A phenylalanine closes the chain of the target, an IrrE N-terminal-like domain-containing protein from Clostridium, and leaves an aromatic ring just beyond its last strand. The starting design, a 68-residue minibinder, pairs its own first strand with that strand and sets a helix alongside. All structures and binding outcomes described here are computational predictions, not measurements.

Target sequence: MNKYEKLISEAQKQRIEVIEINLGTDKPCGKCIDNMIFINSRINIKDKYCILAEELGHYHLTVGNITNQSKIENRKQECIARRWSNRKLVRILDIIRAHEAGTRNRYELAEFIGVSESFLDECINYYKAKYGTCFTIDNYTVYFEPTLGIVKMF

Starting binder: MSPREFFDRILREHKPRIKEATFQFKVKGPGYTLNAYYDEKSNSLKAYVKYAGSDEEELIAEEKNYRQ

Structure prediction before any mutation:
């Protein structure tokens, strides 16, 4: 079962129905209406994975009351949902796990995690905005500036 | 900043605790990856650069007598 299918299974356990349908464009897009998530069937699996996570972010914002929805502009809601997808699909520990598995460049890292390089770059920018230059956990320091780096200490 | 200058900065920040390090400079000009490894036989931290399009790493620094 690939990561996309596992994420669909997670959604189904929450009573969320995921529907792949031709949305008339080649662009990565989806829609969340009530407990239904529509994913553009014309896009590749990595893009479907990222879009499903973003639509799950919208679901949780709407149903889970992540923020006060009556006071949030649509642009802010999209930003919050996108940031939710960033931290959902690429955790700091996932970056560390990829390094321990032997990945040594941006392409290998993105392939290991199962996201596009552009999505990974967005996640790095999210963590840079959140934590600044670096973040330390256990014997690892993960750098977000000037570039993605991992320092493993004794 | 050159790869050597960057390595010296990281070394100052974490010396003598670095066991491994990888930095993935995506692009400005030819991209490169900076990798550093502790080599137990020589008791040194060795830093390498691999430029985009190259199959080989270039040794750029060696910090000898690194651990007690």

Each step alters the parent, meaning the best design so far, and is compared with it. Residues numbered up to 68 are the binder's, and all higher numbers are the target's.

## Step 1: Glu13 and Ile18

Glutamate 13 to leucine is combined with isoleucine 18 to valine. The helical Glu13 grazes target Tyr143, and Ile18, in the following loop, rests on Val151. Predicted affinity falls sharply. No reliable complex emerges, and the loss cannot be assigned to either substitution.

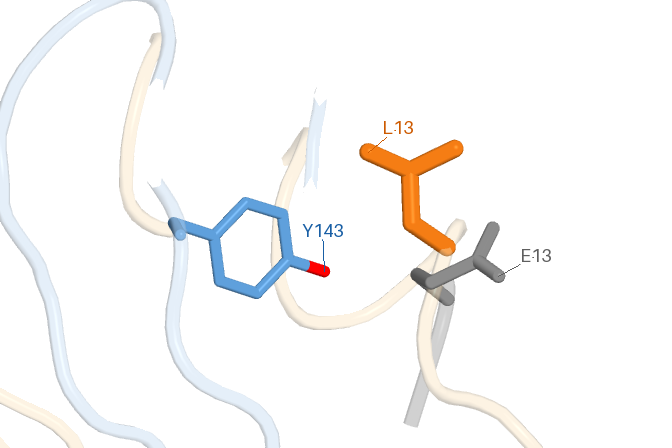
Glutamate 13 to leucine, overlaid on the parent's pose near Tyr143, with the old side chain gray, the new one orange and target residues blue. Only one of the repeated predictions is pictured each time, with dashes for its possible hydrogen bonds; the text follows the consensus of the predictions, so the two can differ.

## Step 2: Ala52

Alanine 52 to aspartate adds a charge in a loop with no stable target contact. The variant ranks lower. Its placement is uncertain, and the contacts offer no explanation.

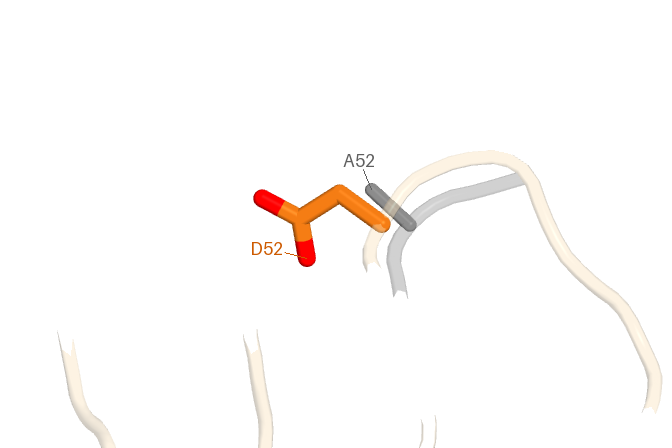
Alanine 52 to aspartate, overlaid on the parent's pose, with no target residue close enough to draw.

## Step 3: Gln24 and Gly31

Glutamine 24 to phenylalanine accompanies glycine 31 to asparagine. Gln24, on the first strand, lies against target Arg104 and Asn105 and hydrogen-bonds to Arg106, while the loop residue Gly31 has no lasting contact. Predicted binding is greatly improved, and this variant becomes the parent.

Phe24 gives up the bonds to Arg106 but packs against Asn105, Leu109 and Leu148, keeping its backbone bonds to Thr147 and Leu148. Asn31 stays off the interface. Covering two leucines with an aromatic ring is a plausible source of the gain, although neither substitution is tested alone.

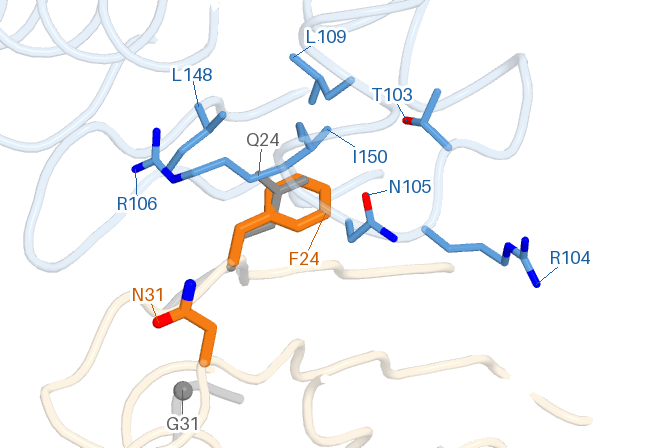
Glutamine 24 to phenylalanine and glycine 31 to asparagine, with target residues including Asn105, Arg106, Leu109 and Leu148.

## Step 4: Ala52

Alanine 52 to aspartate is applied to the new parent, where the alanine again has no steady partner. It is predicted to impair binding severely. The model settles on no dependable pose, leaving the cause unclear.

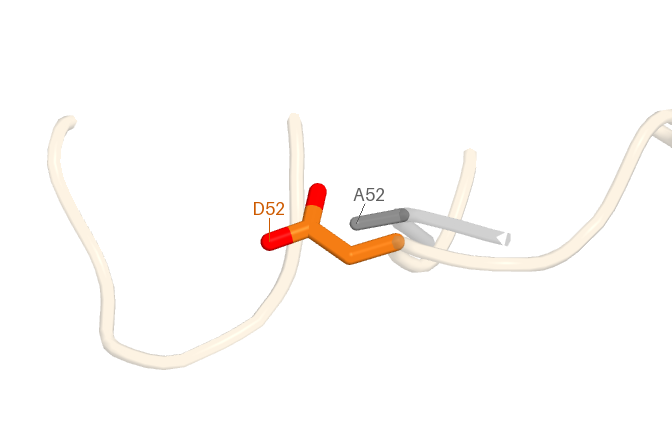
Alanine 52 to aspartate, superposed on the parent's pose, with no target residue in range.

## Step 5: Tyr37

Tyrosine 37 to valine alters a second-strand residue that does not consistently touch the target. Predicted affinity rises, and the substitution is carried forward. Val37 makes no stable contact either, but Thr22 now meets target His99, while Glu20 loses its hydrogen bond to His99 and its packing on Lys152. The benefit is probably indirect, perhaps because β-branched valine suits a strand.

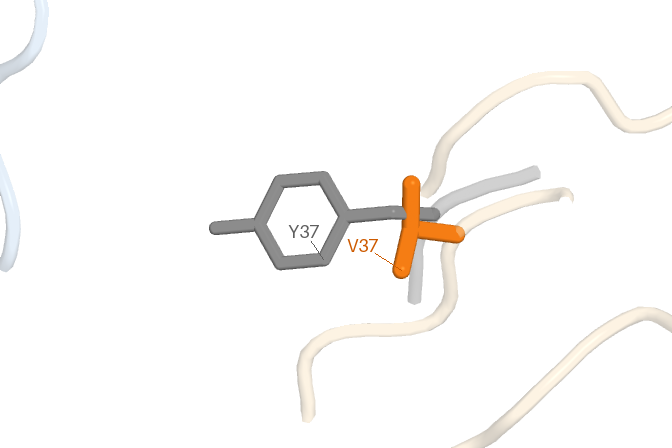
Tyrosine 37 to valine, with no target residue near enough to show.

## Step 6: Pro16 and Asn35

Proline 16 to asparagine is paired with asparagine 35 to aspartate. The loop proline brushes target Phe154, and Asn35, on the second strand, has no regular contact. The pair is predicted to be strongly deleterious. Without a credible pose, neither the cause nor the responsible substitution is evident.

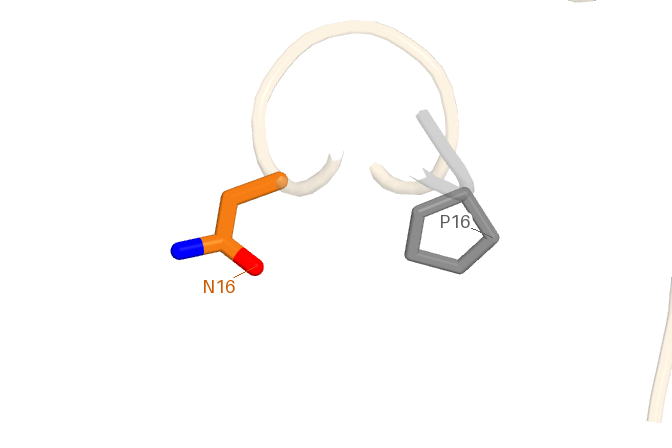
Proline 16 to asparagine, overlaid on the parent's pose, with no target residue close enough to draw.

## Step 7: Ile18

Isoleucine 18 to valine, now alone, shortens a side chain resting on target Val151. Predicted binding is reduced. Val18 still touches Val151 and adds Met153, but with one carbon fewer it may fill this hydrophobic space less well.

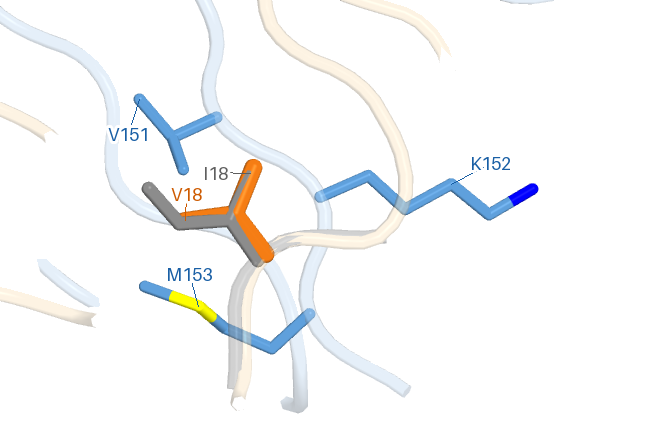
Isoleucine 18 to valine beside target Val151, Lys152 and Met153.

## Step 8: Pro16

Proline 16 to alanine removes the ring that skims target Phe154. The substitution is predicted to be about neutral, and the parent is retained. Ala16 has the same marginal contact, while His14 trades Met153 for Thr141 and Val151. The proline's rigidity appears dispensable.

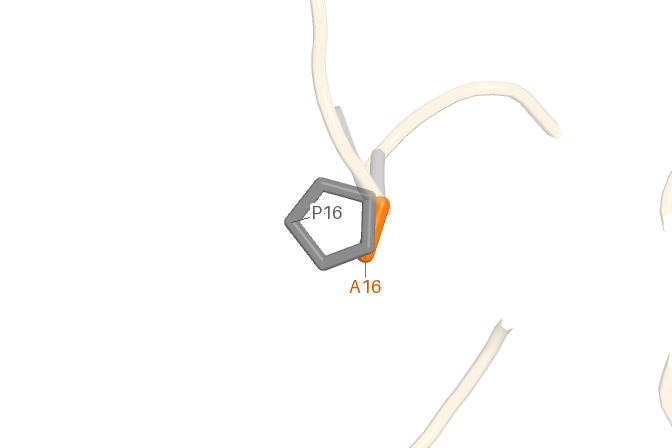
Proline 16 to alanine, with no target residue in range.

## Step 9: Tyr38 and Tyr66

Tyrosine 38 to phenylalanine is made together with tyrosine 66 to histidine. Tyr38, on the second strand, leans on target Phe154, which the loop residue Tyr66 only just reaches. This design ranks lower. Phe38 keeps its contact, His66 has none, and Thr22 leaves His99. Either the missing hydroxyl at 38 or the smaller ring at 66 could be responsible.

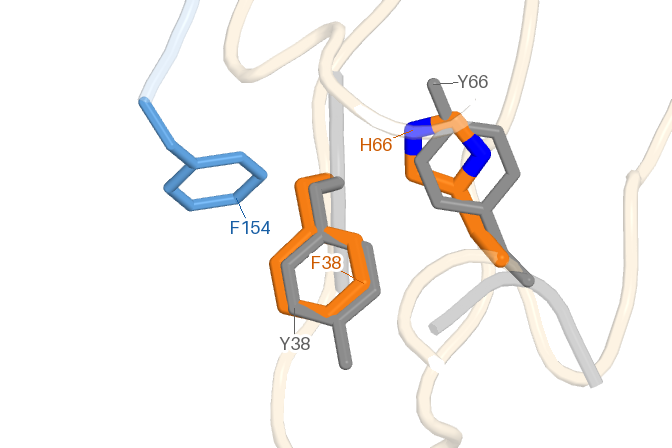
Tyrosine 38 to phenylalanine and tyrosine 66 to histidine near target Phe154.

## Step 10: Lys28 and Ala52

Lysine 28 to glutamate joins alanine 52 to aspartate, both at loop positions lacking steady target contacts. Predicted binding is essentially unchanged, so the parent stays. Neither new residue engages the target, although Glu20 replaces Thr22 against His99. Why Asp52 is tolerated here, unlike in earlier backgrounds, is not apparent from the contacts.

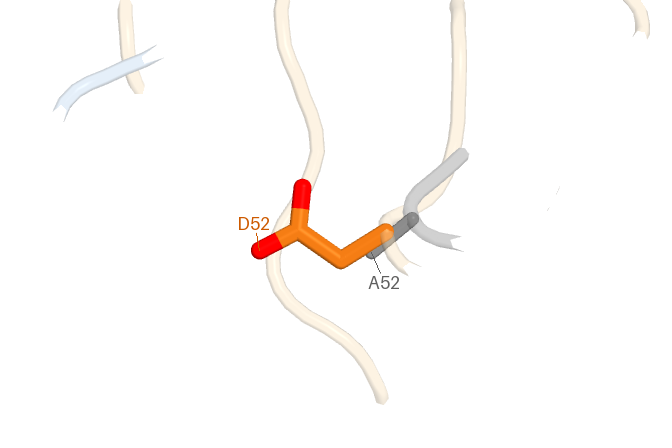
Alanine 52 to aspartate, with no target residue near enough to show.

## Step 11: Arg67

Arginine 67 to valine replaces a residue near the binder's C-terminus that lies against target Phe154. Predicted affinity falls. Val67 still touches the ring, but Thr22 loses His99. A long, cationic side chain may suit an aromatic residue at a chain end better than a short aliphatic one does.

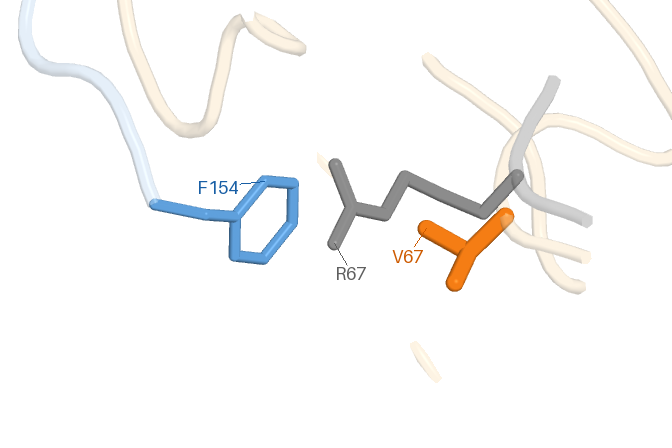
Arginine 67 to valine beside target Phe154.

## Step 12: Ala21

Alanine 21 to aspartate changes a first-strand residue whose methyl group sits on target Val151. The variant ranks far lower. It has no trustworthy pose, possibly because a carboxylate is costly to bury against valine between paired strands.

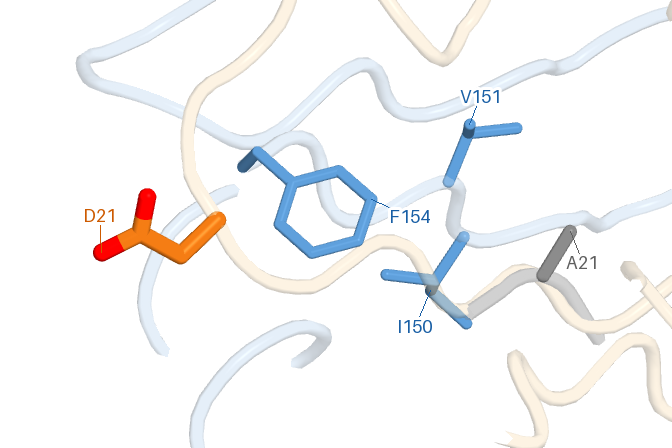
Alanine 21 to aspartate, overlaid on the parent's pose, with target Ile150, Val151 and Phe154.

## Step 13: Phe25

Phenylalanine 25 to aspartate removes the ring covering target Pro146 and Thr147 at the end of the binder's first strand. Predicted binding is greatly reduced. Asp25 forms a salt bridge with Arg106 and a backbone hydrogen bond to Thr147, but the packing disappears, as does the salt bridge from Lys26 to Asp121. The new polar contacts seem a poor exchange for the ring.

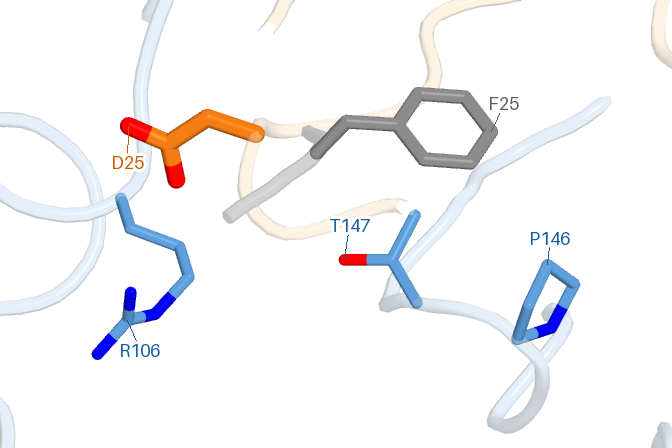
Phenylalanine 25 to aspartate with target Arg106, Pro146 and Thr147.

## Step 14: Phe23

Phenylalanine 23 to serine concerns a first-strand residue nestled among target Tyr143, Thr147, Gly149 and Val151. A large drop in affinity is predicted. Ser23 only hydrogen-bonds to the Leu148 backbone, and new contacts from Met1, Phe6 and Ile10 do not compensate. Because Gly149 has no side chain, it probably leaves a hollow that a ring fills and serine cannot.

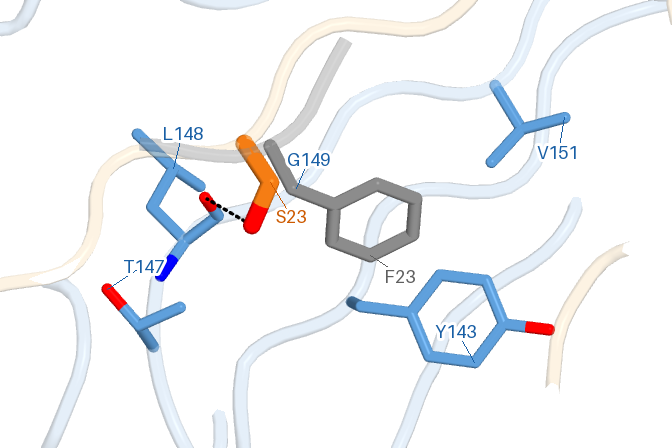
Phenylalanine 23 to serine among target Tyr143, Thr147, Leu148, Gly149 and Val151.

## Step 15: Phe25

Phenylalanine 25 to leucine puts an aliphatic group in place of the ring on target Pro146 and Thr147. This is predicted to impair binding markedly. Leu25 retains Thr147 but misses Pro146. Like aspartate, it lacks an aromatic face to stack on proline, suggesting that hydrophobicity alone is insufficient.

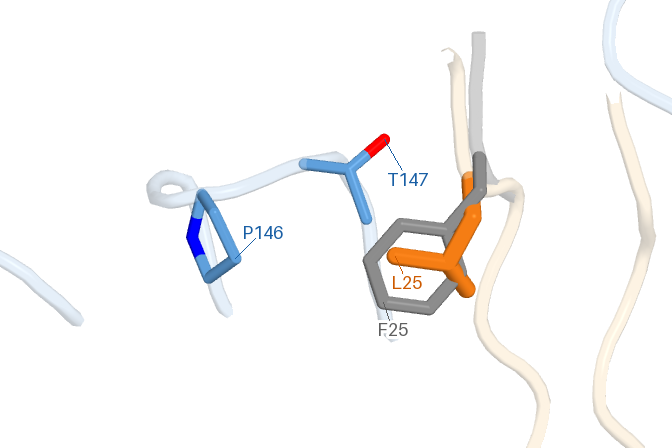
Phenylalanine 25 to leucine beside target Pro146 and Thr147.

## Step 16: Thr22 and Lys26

Threonine 22 to serine comes with lysine 26 to serine. Thr22 touches target His99 and pairs with the Ile150 backbone. Lys26, just past the strand, forms a salt bridge with Asp121 and lies against the like-charged Arg106. Predicted affinity falls steeply.

Ser22 keeps the backbone pairing but loses His99, and Ser26 hydrogen-bonds to Arg106 without reaching Asp121. The missing methyl group, the missing salt bridge or both may account for the result.

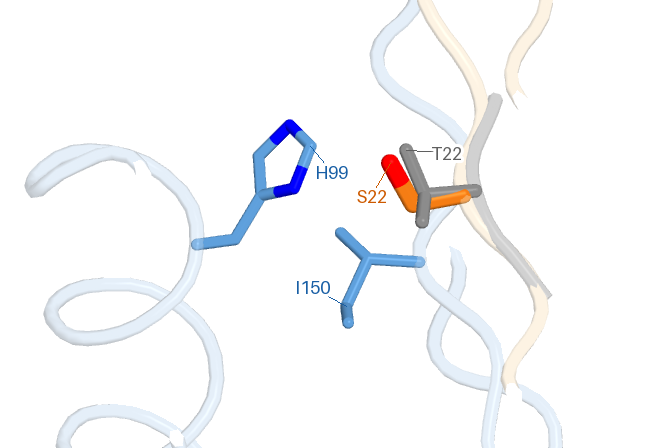
Threonine 22 to serine with target His99 and Ile150.

## Step 17: Phe23

Phenylalanine 23 to asparagine places an amide where the ring meets target Tyr143, Thr147, Gly149 and Val151. The substitution is predicted to be highly deleterious. No convincing complex is obtained. As with serine, a smaller polar residue seems unable to stand in for the ring.

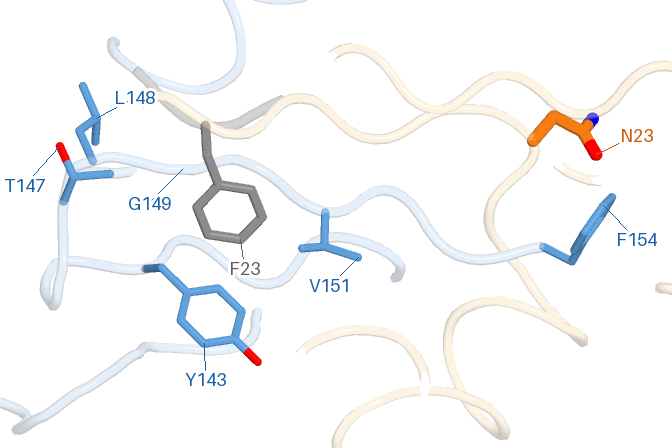
Phenylalanine 23 to asparagine, overlaid on the parent's pose, with target residues including Tyr143, Gly149 and Val151.

## Step 18: Arg9 and Lys26

Arginine 9 to lysine is combined with lysine 26 to leucine. The helical Arg9 has a glancing contact with target Pro146, and Lys26 spans Arg106 and Asp121. The variant ranks lower. Lys9 has no stable contact, and Leu26 packs on Arg106 without a salt bridge. Both variants at position 26 lose the link to Asp121, which suggests that it matters, but each carries a second substitution.

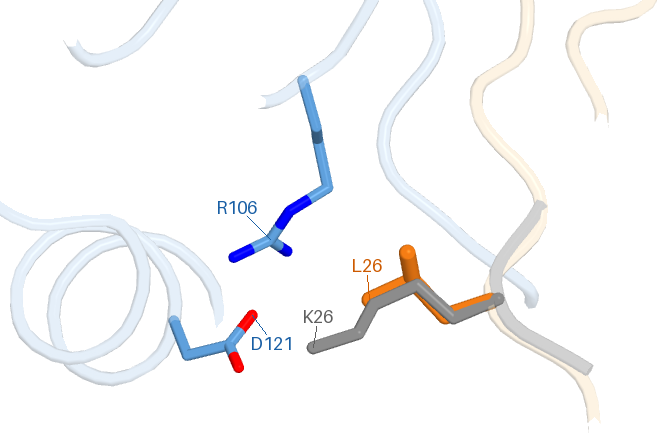
Lysine 26 to leucine near target Arg106 and Asp121.

## The final design

The best design is that of step 5, carrying glutamine 24 to phenylalanine, glycine 31 to asparagine and tyrosine 37 to valine. It ranks far higher than the start, and its interface is modelled with confidence.

Final binder: MSPREFFDRILREHKPRIKEATFFFKVKGPNYTLNAVYDEKSNSLKAYVKYAGSDEEELIAEEKNYRQ

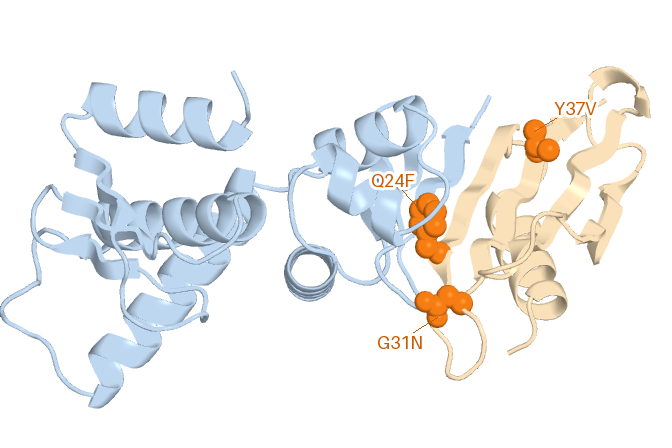
The final complex, with the target pale blue, the binder pale orange and the side chains that differ from the start as orange spheres.

The predictions favor a binder strand whose backbone, at positions 19, 20, 22 and 24, pairs with target Lys152, Ile150 and Leu148, and which ends in three aromatic residues. Phe23 covers Gly149 between Tyr143 and Val151, Phe24 meets Leu109 and Leu148, and Phe25 lies on Pro146. The evidence is most direct for positions 23 and 25.

Around this core, the models prefer nonpolar Ala21 and Ile18 against Val151, and Arg67 beside Phe154. Less certainly, they support Thr22 near His99, Tyr38 on Phe154 and a positive charge at 26 for Asp121. Away from the interface, valine is favored over tyrosine at 37. The changes to avoid are an acid at 21, small polar residues at 23, loss of the ring at 25, even in exchange for a salt bridge, and shorter side chains at 18 and 67.